# Helices, a strand edge and scattered charges: a minibinder for a Nocardiopsis protein

A site that mixes greasy side chains, exposed backbone and acidic groups poses an awkward chemical problem. A binder has to cover the nonpolar parts while finding partners for the polar groups that it takes away from water. The target here, a secreted protein or lipoprotein from Nocardiopsis, offered such a site, built from helices, strands and loops.

The target sequence, which may be one domain of the protein: MLLLCVTGCSIAAPEAEEATDTEPSASPAGEEEDALAAYTGMWDAVVAASHGDEEASRALDDHAVGSARELMRTALAEAAAGGETEGEPALDPTIDVEGPERAVVDDCVDDSDWGTGGTKGTAGARRVDATLIHDGLAWRVSELRIWEAGSC

The starting binder, 89 residues long: QLVDLEKANIFRGFFGNEGILQMPDGKLLAFFKDGNVSFYPAKDYSEEELIEIILLMAEAIVKKYPEFEKALEKLKDKKVIKELIKKSQ

Computed backbone of the complex, before any changes:
């Protein structure tokens, strides 16, 4: 009958040795910067992967989910059959954080120097629309629409 | 219609990809290269549905980009389409 008294966890709770400060941060400017970093991080991961960096595919997963991730993963797989890609896109994004878990990006992307061999694209930047979500840990690009070159 | 192709993103020249179609619901991607097409369907479509979608896609692409008409000519043949679907599974 007294055996219940010795299940012990209640008799000595040691003091937790705590890290002293947790960073509190939810400023609107901080959210804009974090969301934009996820957007540019997605492009950086795709560019690195297009150059042959296989570990960059994991970085893509950190920055993209849903249909945005599927578009980029598939585009990388299809491009790999044509040899190594060179160059990089030039971004010009604007961001609007619509709420604590949602942001939209409107970008004008010049990717004319990004590609394989002599088939690098026609001059002219293209419009890119992105939707980002926050999953409680990080911002990620969830949707992506890419328009024709010359659309911006 | 089975799909609303007016809402699809169709674009060209994306870092070594000749042409790309993305459906807004995320259920189908198509990639065009060297007169060939690769499909990345969700498993929600039957073979008959995919045949119809591919025919509609080929028509929509040629309408927007007439320079692909010769490359996509073989997609008028249902037997060719069936082989592409089989390869995409």

Everything said here about structures and binding comes from computational prediction, not measurement. Each step made one change to the reference, meaning the best design so far, and a change was carried forward only if it came out ahead.

## Contacts with the target's A75 and E148

The first step, N17E, came out far behind in the prediction. In a binder loop, N17 had donated a hydrogen bond to the backbone of the target's A75. Glutamate normally cannot donate one, and it found no lasting partner. The binder's nearby F14 also lost touch with A75, suggesting that the asparagine had helped to seat the loop.

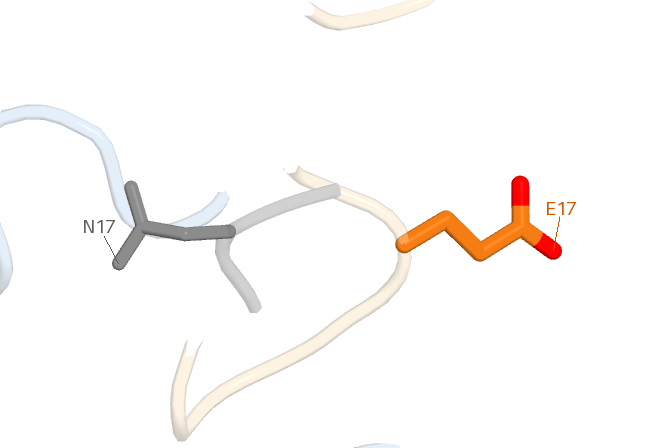
N17E, with the old binder laid onto the new pose, the old side chain in gray and the new in orange; target residues are blue in these close-ups, but none is near enough to appear here. In every panel, a dashed line is a polar contact in that particular model; the discussion ignores those that don't recur across predictions.

With R12S, the modelled interaction got weaker. On the binder's first strand, R12 had rested against the target's E148, forming a salt bridge and a backbone hydrogen bond with it. Serine kept the backbone bond to the target's R126 but lost E148 entirely, probably for want of arginine's reach and positive charge.

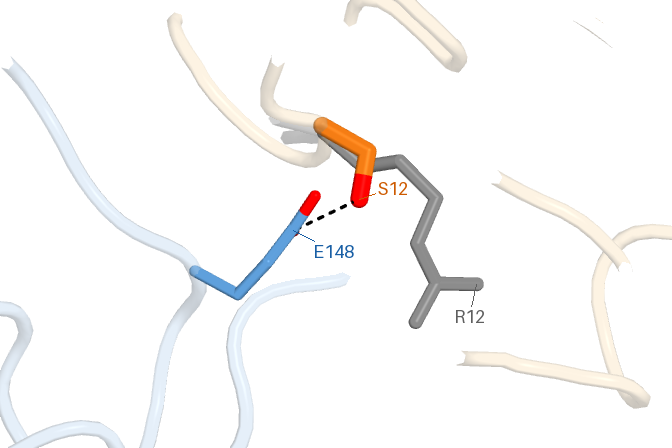
R12S beside the target's E148.

## The helix face around T74

F31H was expected to be a much weaker binder. From the binder's third strand, F31 had lain across the target's T74, A75 and E78. With the smaller, more polar histidine ring, the prediction could no longer place the binder reliably.

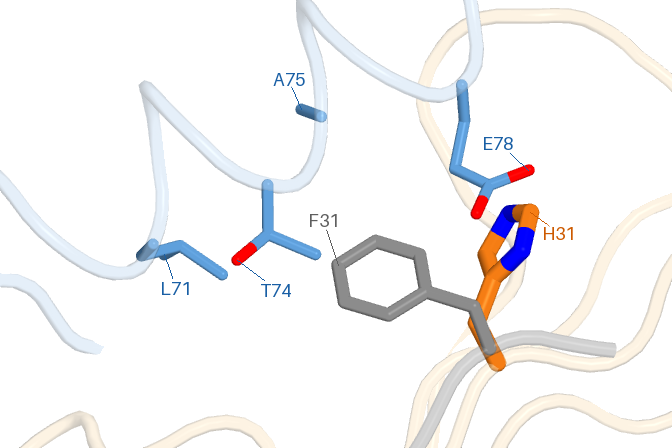
F31H with the target's L71, T74, A75 and E78.

F31Y also fell far behind in the prediction, again with no trustworthy binding geometry. Tyrosine keeps the phenyl ring and adds only a hydroxyl, so aromatic character alone was not enough. The hydroxyl may have lacked room or a hydrogen bond partner.

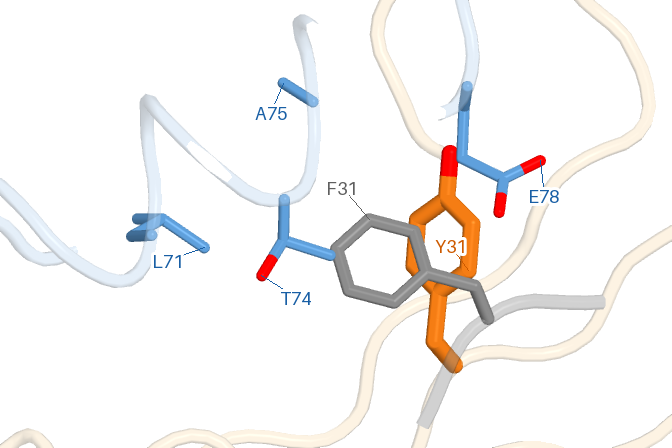
F31Y with the target's L71, T74, A75 and E78.

F31K made the modelled interaction much weaker as well. Lysine might in principle have paired with the target's E78, but the binder's placement was once more uncertain. All three replacements brought polarity to this spot, which suggests a need for a nonpolar side chain, whether for the interface or for the binder's own fold. Phenylalanine stayed.

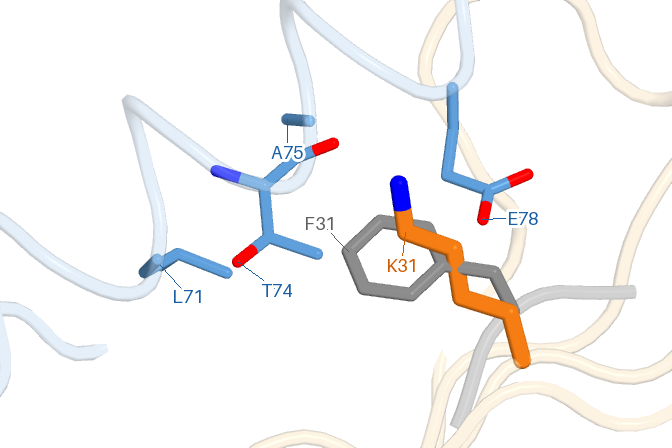
F31K, laid onto the earlier design's pose, with the target's L71, T74, A75 and E78.

## Binder strands and the target's R145 to E148

F11Y came out ahead in the prediction and became the reference. On the binder's first strand, F11 had touched only the target's I146, whereas tyrosine extended the contact to W147 and E148. The binder's N9 also met W147, and its P24 met R145. The same hydroxyl that had been costly at position 31 probably suited this site because the ring pointed toward more polar surroundings.

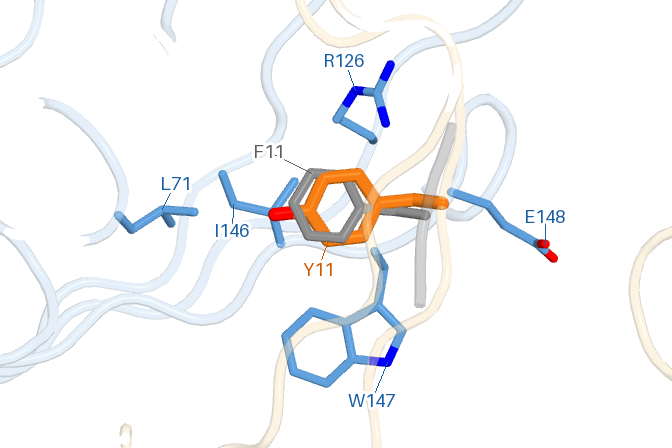
F11Y with the target's L71, R126, I146, W147 and E148.

L28F strengthened the modelled interaction further and was kept along with Y11. Neither leucine nor phenylalanine at this position on the binder's third strand touched the target consistently. Elsewhere, the binder's P24 left R145 and its D25 drew close to the like-charged E143 of the target. These contacts did not explain the gain.

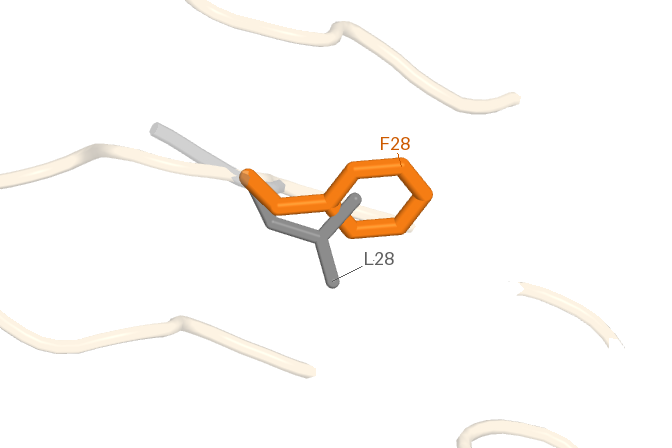
L28F, with no target residue near enough to be drawn.

## Loops around the rim of the interface

N17E, tried again on the updated reference, was expected to be a weaker binder. The asparagine's contact and hydrogen bond with the target's A75 gave way to a glutamate that merely grazed T116 and T119. The binder's E18 also ended up near the target's E78, putting two negative charges together. As before, the missing donor was a plausible cause.

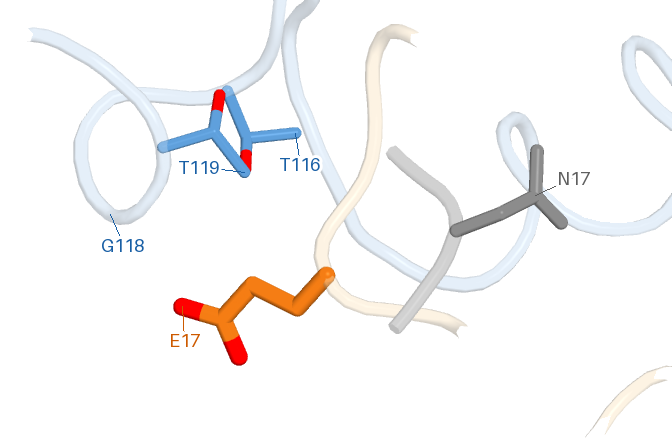
N17E, with the old binder laid onto the new pose, near the target's T116, G118 and T119.

Y65F came out behind in the prediction. In the reference, this binder loop tyrosine only brushed the target's E148. Phenylalanine sat more fully against it, and the binder's R12 regained a salt bridge there, but hydrogen bonds from the binder's N17 to A75 and Y40 to E78 disappeared. Removing the hydroxyl may have traded a closer fit on one side for a poorer one across the helix.

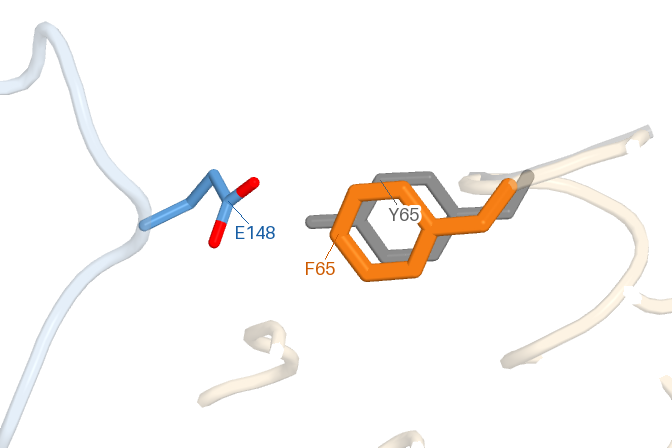
Y65F beside the target's E148.

With N17H, the modelled interaction got much weaker. Histidine touched the target's A75 and E78 but did not reproduce the hydrogen bond to the A75 backbone. The binder's F14 lost A75 too, and its K64 lost a salt bridge with E148. Both replacements at position 17 broke the same hydrogen bond, so asparagine's short amide seems to have had the reach and geometry that this pose required.

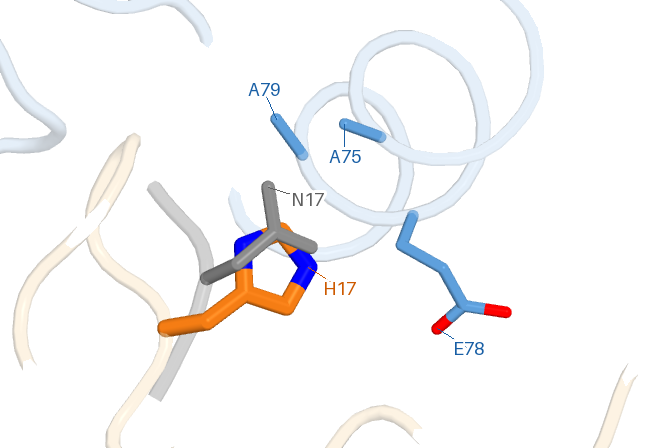
N17H with the target's A75, E78 and A79.

K7D was predicted to give a weaker binder. This binder loop position bonded to the target's R145 through its backbone, and aspartate preserved that bond without forming a salt bridge to the arginine. The binder's K64 lost its salt bridge to E148, although R12 and Y65 gained hydrogen bonds there. The contacts gave no clear explanation, but reversing a positive charge may have been unfavorable against an acidic target.

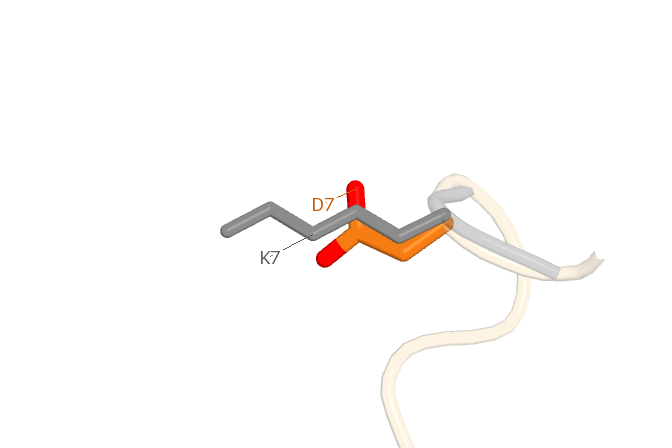
K7D, with no target residue near enough to be drawn.

## Near the target's E143 to I146

Q22H fell behind the reference in the prediction. From the binder's second strand, Q22 had hydrogen bonded to the backbone of the target's L144 and I146. Histidine went to the helix instead, bonding to the backbone of S67 and leaning on L71, while the binder's N9 lost its hold on R145 and W147. Glutamine's flexible amide can donate and accept at once, which probably matched the strand edge better than a rigid ring did.

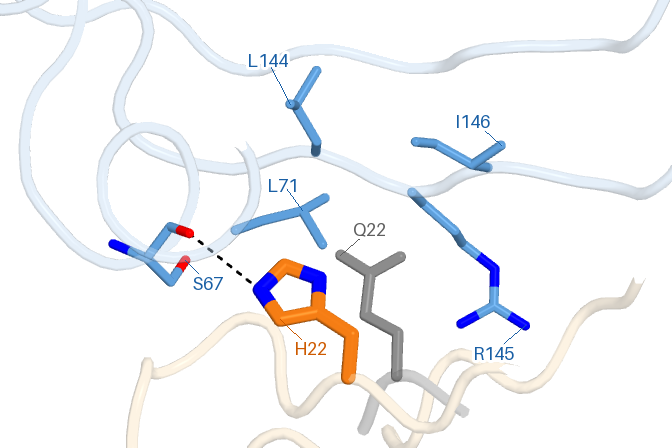
Q22H with the target's S67, L71, L144, R145 and I146.

D25H left the modelled interaction about level, and D25 was retained. In this binder loop, aspartate had sat near the target's negatively charged E143, while histidine touched E143 and hydrogen bonded to it. The apparent repair brought no clear benefit, perhaps because water had already screened the repulsion.

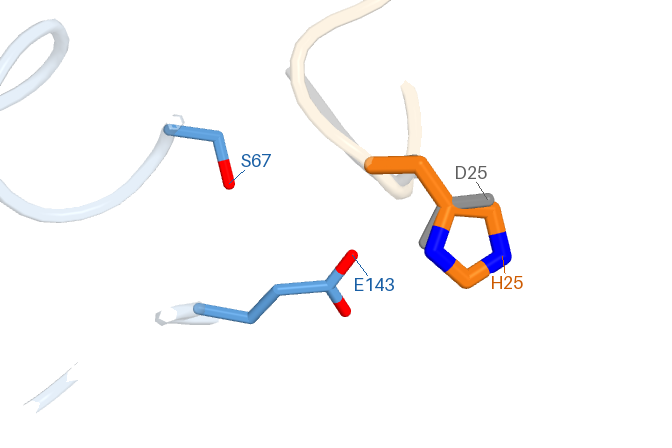
D25H with the target's S67 and E143.

## The surface between W114 and E78

F15H was expected to be a far weaker binder. From its binder loop, F15 had nestled among the target's V46, S50, A75, L76, A79, T85 and W114. Histidine kept only A79 and T85, and the binder's N17 lost its bond to A75. This largely nonpolar hollow was presumably a poor place for ring nitrogens that need polar partners.

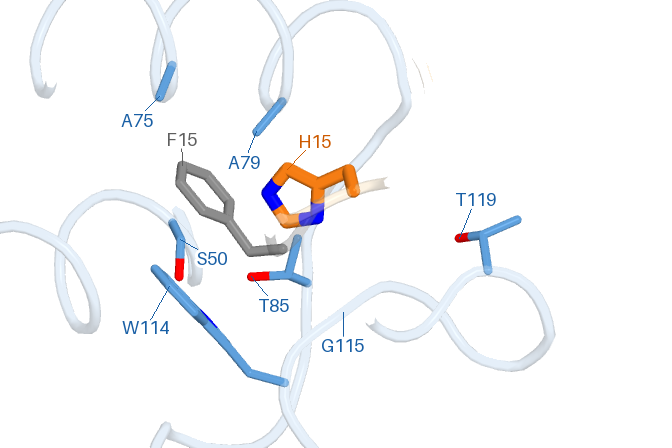
F15H with the target's S50, A75, A79, T85, W114, G115 and T119.

E18S came out ahead in the prediction and was kept. On the binder's second strand, E18 had made no lasting target contact. Serine settled against the target's E78, hydrogen bonding through both its side chain and its backbone. The pose shifted as well: the binder's F14 gained D111 and R126 while leaving M72, and its F15 left V46 and L76. Replacing a carboxylate with a small donor probably allowed a closer approach to E78.

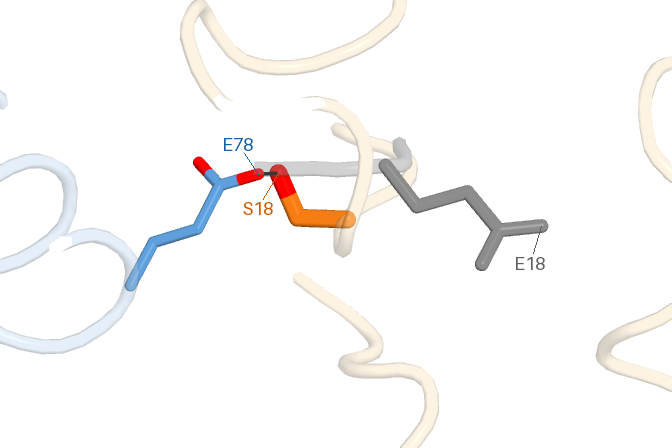
E18S beside the target's E78.

## The assembled interface

The best design overall carried F11Y+L28F+E18S. It came out far ahead of the start in the prediction, with a confidently modelled interface.

Its sequence: QLVDLEKANIYRGFFGNSGILQMPDGKFLAFFKDGNVSFYPAKDYSEEELIEIILLMAEAIVKKYPEFEKALEKLKDKKVIKELIKKSQ

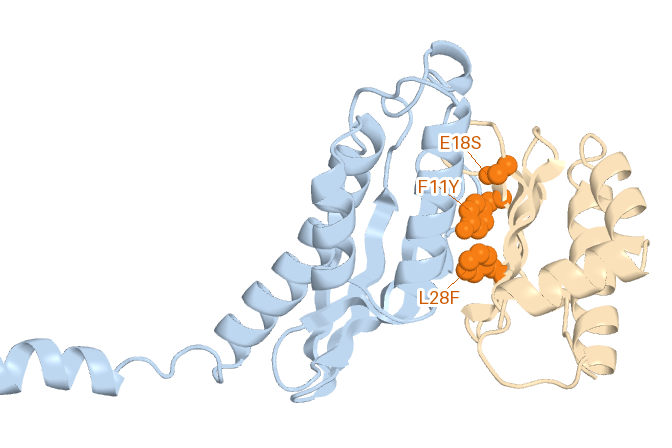
The whole final complex, with the target in pale blue, the binder in pale orange and the side chains that differ from the start as orange spheres.

In the final pose, the binder's G16 and N17 joined S18 in hydrogen bonding to E78. Its F28, F32 and Y40 now covered the target helix between S67 and E78, and F31 was no longer a steady contact. The lessons at positions 17 and 31 therefore came from the earlier pose and were not retested after the shift.

The predictions favored a nonpolar center with well-matched polar edges. The binder's F14 and F15 supplied that center beside the target's W114, with further aromatic rings along the helix. Toward the target's strands, the favored residues were tyrosine at binder position 11, spanning I146 to E148, and glutamine at 22, bonding to exposed backbone, supported by N9 and the backbones of K7 and R12. Near E78, small neutral donors fared best: asparagine at 17 and serine at 18.

The predictions also favored keeping arginine at 12, lysine at 7 and tyrosine at 65. They argued against acidic side chains at 7, 17 and 18, histidine at 15, 17 and 22, and polar replacements for F31.